Q: The target is a sigma factor from Micromonospora, possibly just one domain of it: MDGAEPAFEEFVRARWTSPVRYGYVLTGSPHDAADLAQEALARLGSAWPRVVRRDNPDAYVRTTMARLHISW

The starting binder is a nanobody, numbered sequentially like the target: QVQLVETGGGSVQAGDSLTLSCAASERIDDLFQLGWYRQVPGKEREPVAALRVGSGKTNYADSVEGRFTISRDNAKNTMYLRMSSLKPEDTAVYYCAAIGDGLGLDGYDYWGQGTQVTVSS

This is the structural model for those sequences.
Amino acid sequence: MDGAEPAFEEFVRARWTSPVRYGYVLTGSPHDAADLAQEALARLGSAWPRVVRRDNPDAYVRTTMARLHISW
Amino acid sequence: QVQLVETGGGSVQAGDSLTLSCAASERIDDLFQLGWYRQVPGKEREPVAALRVGSGKTNYADSVEGRFTISRDNAKNTMYLRMSSLKPEDTAVYYCAAIGDGLGLDGYDYWGQGTQVTVSS
Repeated sequence: MDGAEPAFEEFVRARWTSPVRYGYVLTGSPHDAADLAQEALARLGSAWPRVVRRDNPDAYVRTTMARLHISW
Repeated sequence: QVQLVETGGGSVQAGDSLTLSCAASERIDDLFQLGWYRQVPGKEREPVAALRVGSGKTNYADSVEGRFTISRDNAKNTMYLRMSSLKPEDTAVYYCAAIGDGLGLDGYDYWGQGTQVTVSS
């Protein structure tokens, strides 16, 4: 039985391009998209133990990015 | 729950500078984004400035860019809006706001009560 939680770094390496693509949809700018994704992933890192247990780290990132962008 | 309290509002002449302060009841290092909004009576509240806490990146409304600066002092748990070259059109109630772990209108979770800024010709 695999009881180990995935590492945050492994998640980021496997999934980095997804939040950047979403950031481009939101901002229309590759540079701003990368900055927005980086901000949201940093917040995910701080919340990682809690979020990974809920099996929604992708949803967390997208929701965080949307909230940050709408208020930008 | 984070409480935000604005100070520093007042009446000034066109061309003057004024700095607004917003004290937070909790560490601003732990918030996601800081912002300032303003509202003229009879109009919708509009964004003025935003600061992303992690990166330090800022954004400004076109009407204030080059004249206003959002900043923070983590040791004092305070964010600021430095307003220079003020115009009568900047007359409004100014609100500070923050994104953290709650629910917010326009994406912001926490809001201050507002401080009046009046700019006379």

A: All structures and binding changes here are computed predictions, not measurements.

Q: True or false: G to L at position 54 with Y to F at position 108 would boost the binder's predicted affinity.

A: True, it rises sharply. In CDR2, L54 trades glycine's backbone hydrogen bond to target E39 for packing against that residue. In CDR3, the ring at 108 moves from target S71 to R67. The pose shifts, bringing binder framework residue P47 onto target I70 and W72. Added nonpolar contact may help, though neither substitution is tested alone. This mutant becomes the template, the design that further substitutions build on.

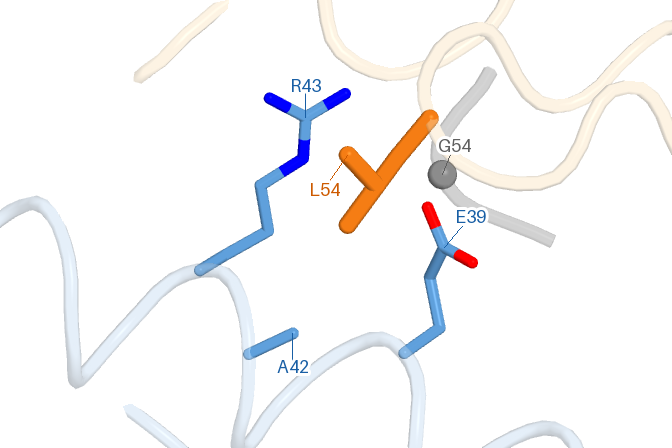
G to L at position 54 near target E39, A42 and R43, with the old side chain gray, the new one orange and target residues blue. Throughout, dashed lines are the polar contacts of just the one model drawn; only those that persist from model to model count as bonds in the text.

Q: Suppose Q to W at position 33 and A to G at position 50 were present. Would the predicted binding be poorer?

A: Yes, far poorer, with no reliable pose. In the template, CDR1's Q33 lies against target L68 and hydrogen-bonds to its backbone, while CDR2's A50 touches target W72. Tryptophan may be too bulky, and glycine gives up a methyl group.

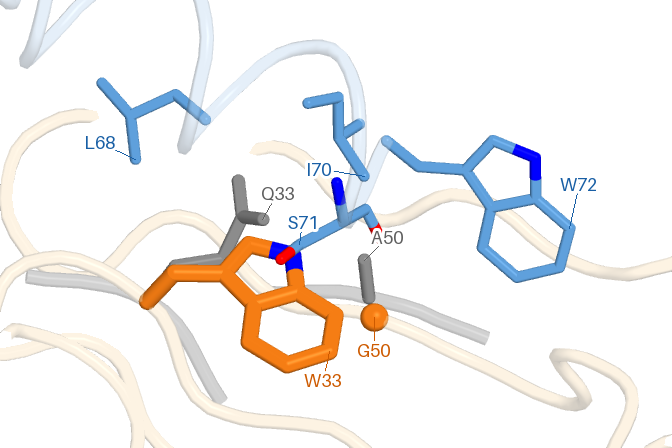
Q to W at position 33 and A to G at position 50, near target L68 and W72.

Q: Where does the mutant with L to F at position 31 and F to L at position 32 stand against the template?

A: Ahead in predicted binding, and it becomes the template. Binder position 31 keeps its backbone hydrogen bond to target R43. L32 retains the phenylalanine's contacts with target R43 and T64 and adds R67 and L68, so leucine may fit this helical surface better. Binder R52 also gains a salt bridge to target D35, and L54 settles against target A42 and R43. The pair shares the credit.

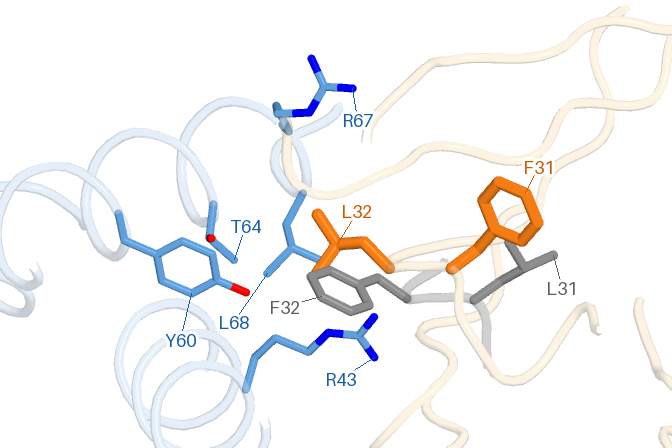
L to F at position 31 and F to L at position 32, near target R43, T64, R67 and L68.

Q: If N to D at position 59 and D to F at position 101 were made, would binding suffer?

A: Yes, badly in the prediction, which yields no trustworthy pose. Binder N59 rests on target W72, and D101 forms a salt bridge with target R50 and a hydrogen bond with Y60. Phenylalanine can make neither bond, and a charge beside W72 may also be costly.

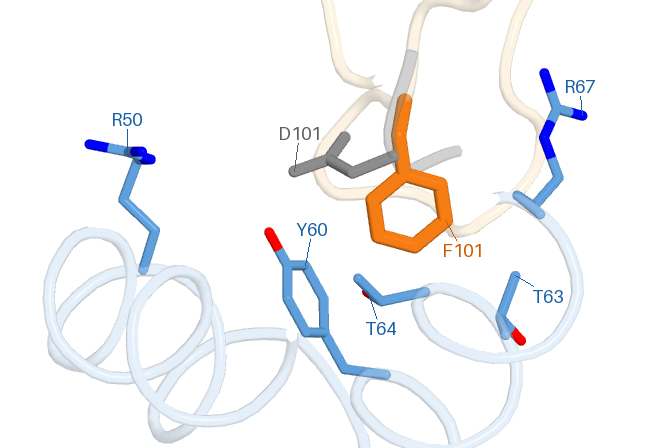
D to F at position 101, near target R50 and Y60.

Q: What's the verdict on F to L at position 108 with D to Y at position 109?

A: Unfavourable, with weaker predicted binding. L108 lies against target R67, which F108 only grazes, but Y109 loses the aspartate's salt bridge to R67 and finds no stable partner. Binder G107's backbone bond to R67 goes too. Packing seems a poor replacement for these polar links.

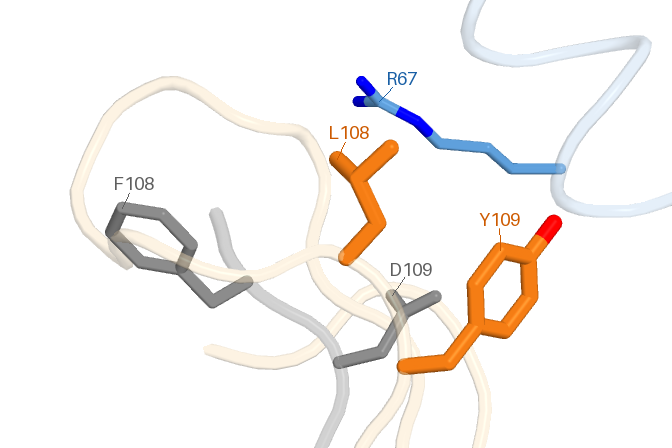
D to Y at position 109 and F to L at position 108, beside target R67.

Q: True or false: Q to I at position 33 with K to R at position 57 would boost predicted affinity.

A: False; it falls steeply. Binder R57 preserves the lysine's salt bridge to target D35, although R52 loses its own. I33 touches target L68 and S71, but its side chain cannot hydrogen-bond to the L68 backbone, a plausible source of the loss.

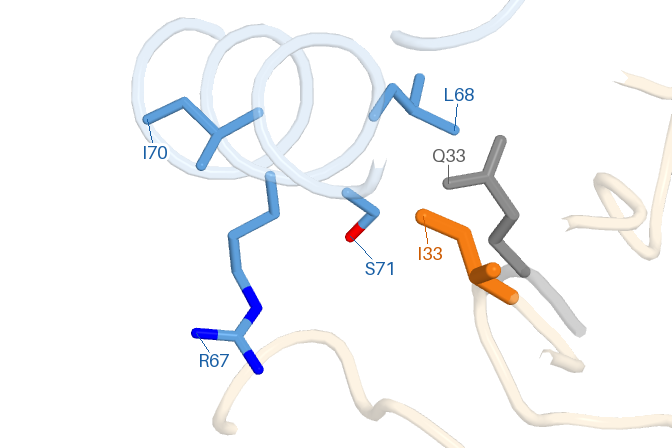
Q to I at position 33, near target L68 and S71.

Q: Suppose I to L at position 99 and F to Y at position 108 were present. Would this be a poorer binder?

A: Yes, a much poorer one is predicted. L99 keeps the contact with target R67 and adds L68, while Y108 still only brushes R67. However, binder L32 loses its packing on L68 and Q33 its bond to that backbone. The new leucine may disturb these neighbours, though the tyrosine could contribute.

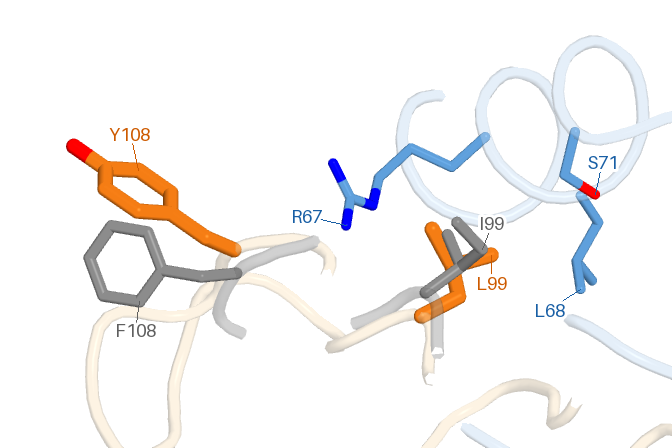
I to L at position 99 and F to Y at position 108, near target R67 and L68.

Q: Where does L to M at position 54 with D to E at position 109 stand?

A: Far behind the template in predicted binding. M54 keeps the contacts with target A42 and R43 and adds E39. E109, despite its unchanged charge, loses the salt bridge to target R67, suggesting that length matters there. Binder Q33's bond to target L68 and R52's bridge to D35 also disappear.

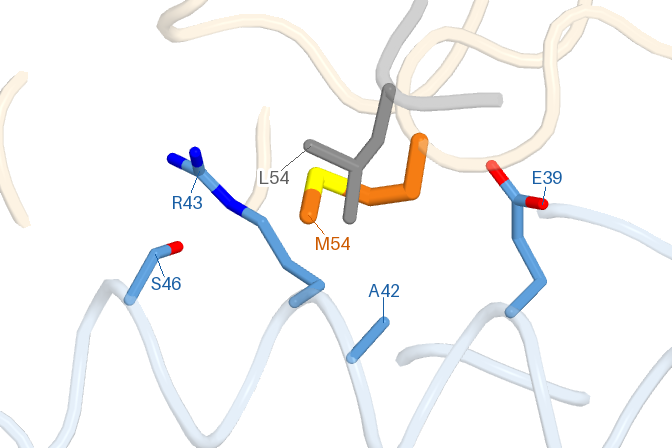
L to M at position 54, near target E39, A42 and R43.

Q: If L to P at position 54 were made, would binding suffer?

A: Yes, it is expected to weaken. Proline touches target E39 and R43 but gives up leucine's contact with A42. Its rigid ring may also reshape CDR2, since binder R52 loses its salt bridge to target D35 and K57 packs less against that residue.

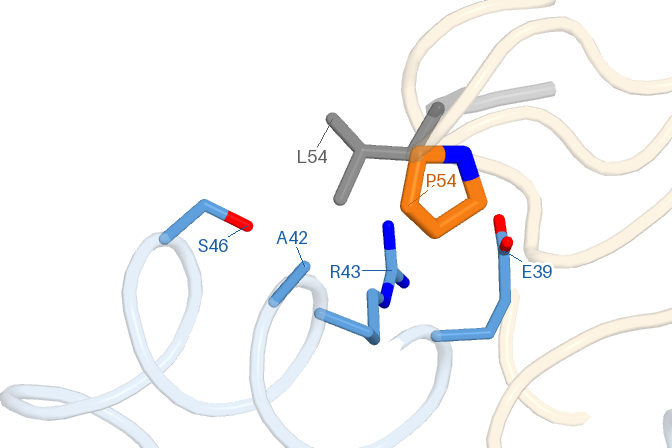
L to P at position 54, near target E39, A42 and R43.

Q: What's the verdict on S to P at position 55 with D to T at position 101?

A: Strongly unfavourable in the prediction, with no dependable pose. Binder S55 hydrogen-bonds to target E39 through both backbone and side chain, and proline has neither an amide hydrogen nor a hydroxyl. T101 lacks the charge that pairs with target R50. Either loss could be responsible.

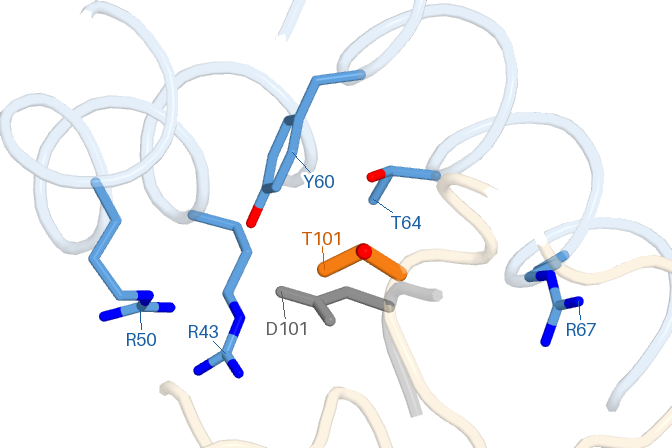
D to T at position 101, near target R43, R50 and Y60.

Q: True or false: S to G at position 55 would boost predicted affinity.

A: False; it drops a long way. Glycine keeps no lasting contact with target E39, and binder D101 also slips off target Y60. A new salt bridge from binder R52 to E39 does not compensate. Serine's hydroxyl probably secures the loop against that carboxylate.

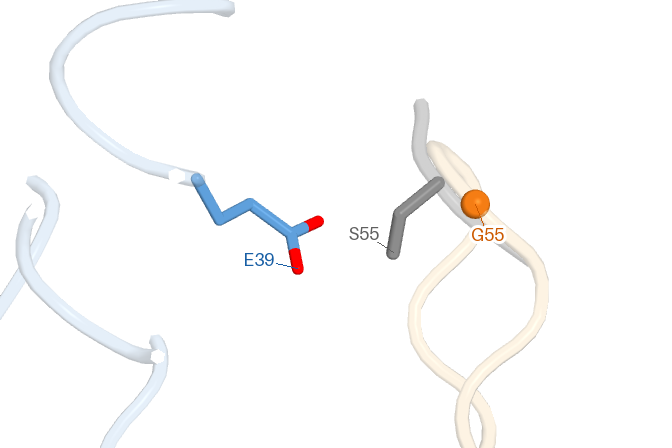
S to G at position 55, beside target E39.

Q: Suppose Q to G at position 33 were present. Would the binder be poorer?

A: Yes, predicted binding is far poorer, and no convincing pose emerges. Glycine removes the side chain that packs and hydrogen-bonds at target L68. As the only substitution here, it points to Q33 as an anchor.

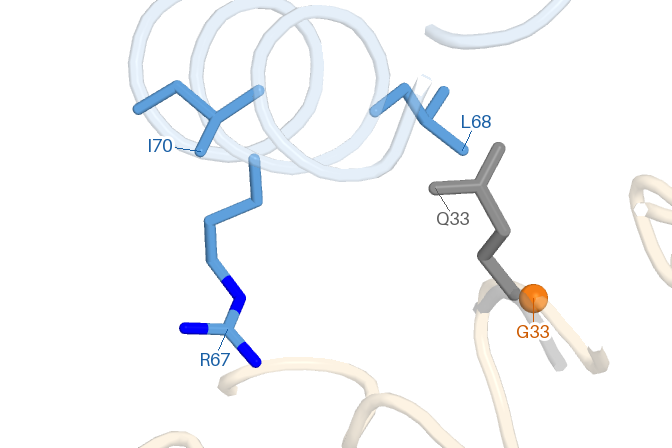
Q to G at position 33, near target R67, L68 and I70.

Q: Where does D to S at position 30 with Q to V at position 33 stand?

A: Behind the template in predicted binding. S30 keeps the backbone hydrogen bond to target R43. V33 touches target S71 instead of L68, and binder I99 comes off target R67. Valine seems too short and nonpolar to do glutamine's job.

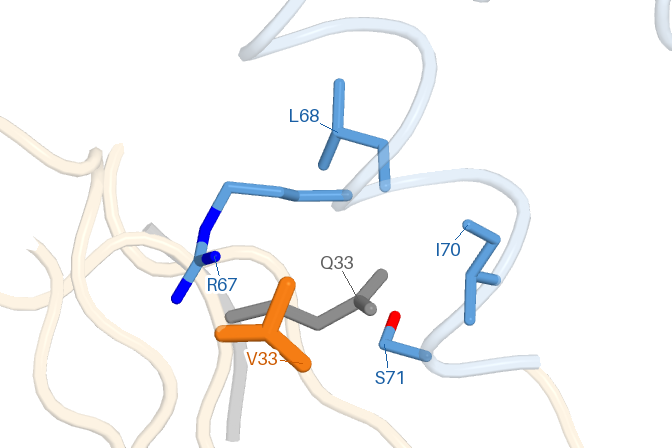
Q to V at position 33, near target L68 and S71.

Q: If G to L at position 100 were made, would binding suffer?

A: Yes, heavily, by prediction. Binder G100 hydrogen-bonds to target R67 through its backbone. Leucine loses that bond without finding another contact, and binder L103 leaves target R50. A large side chain probably distorts this stretch of CDR3.

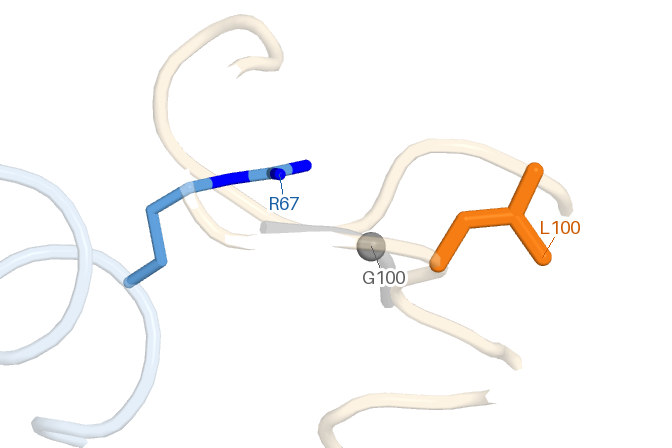
G to L at position 100, beside target R67.

Q: What's the verdict on K to L at position 57 with G to A at position 100?

A: Unfavourable, as modelled binding weakens. The small A100 keeps the backbone bond to target R67. Uncharged L57 hardly reaches target D35, and binder R52's bridge to it goes as well. Losing this charge pairing is a likely cause, though alanine may share the blame.

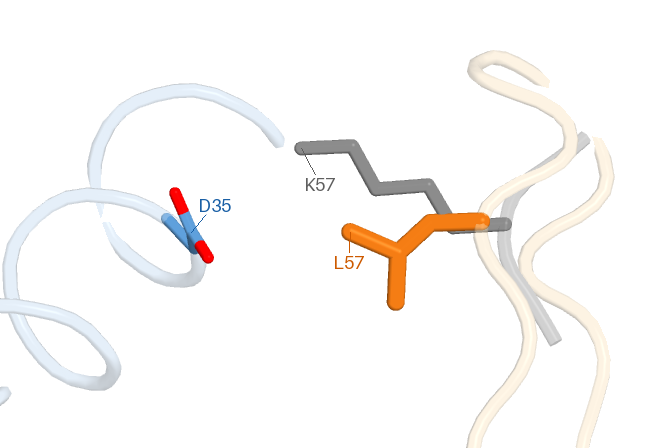
K to L at position 57, beside target D35.

Q: True or false: G to P at position 102 would boost predicted affinity.

A: True, it goes up, and this mutant becomes the template. Where glycine only skims target R67, proline nestles against Y60, T63 and R67. Binder D101 switches its salt bridge from target R50 to R43, and L103 gains target V51. Proline plausibly fills spare room while stiffening CDR3.

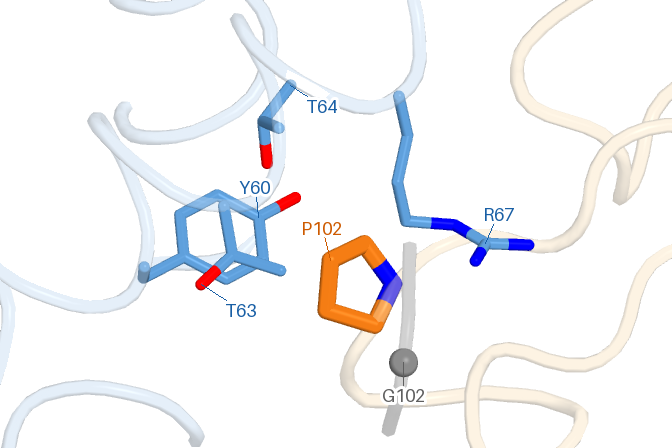
G to P at position 102, near target Y60, T63 and R67.

Q: Suppose D to S at position 30 were present. Would the binder be poorer?

A: No, it is predicted to be about as good, so the template stays. Both residues make only glancing contact with target R43. This suggests that valine caused the loss in the earlier pairing of S30 with V33.

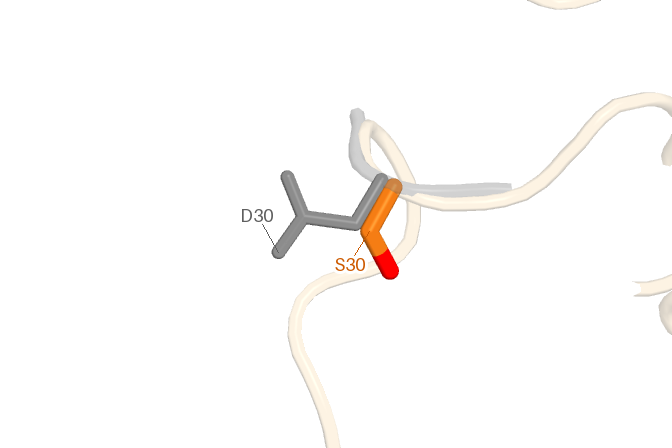
D to S at position 30, with no target residue close enough to be drawn.

Q: Which design comes out best overall?

A: The one carrying F31, L32, L54, P102 and F108, which has a confidently modelled interface and far better predicted binding than the start: QVQLVETGGGSVQAGDSLTLSCAASERIDDFLQLGWYRQVPGKEREPVAALRVLSGKTNYADSVEGRFTISRDNAKNTMYLRMSSLKPEDTAVYYCAAIGDPLGLDGFDYWGQGTQVTVSS

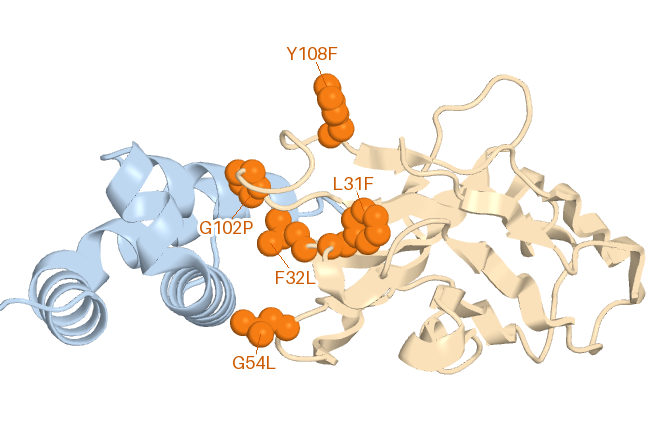
The final complex, with the target pale blue, the binder pale orange and side chains that differ from the start as orange spheres.

Q: What does this target want from a binder?

A: The predictions favor well-fitted nonpolar side chains around a set of polar anchors. Binder L32 covers target R43, T64 and L68, L54 covers A42 and R43, and P102 sits against Y60, T63 and R67. Binder P47, A50, N59 and A61 surround target W72.

The favored anchors are binder Q33 for the backbone of target L68, S55 for E39, the basic R52 and K57 for D35, and the acidic D101 for R43 and Y60. Target R67 is served by binder I99, the backbone of G100 and the short carboxylate of D109. Binder position 30 tolerates serine.

The predictions argue against replacing Q33, removing the hydroxyl at 55, or putting proline at 54 or bulk at 100. Mutants that remove the charge at 57, 101 or 109 also fare worse, though each carries a second substitution. Even conservative swaps warrant caution, since added packing does not appear to repay the loss of these hydrogen bonds and salt bridges.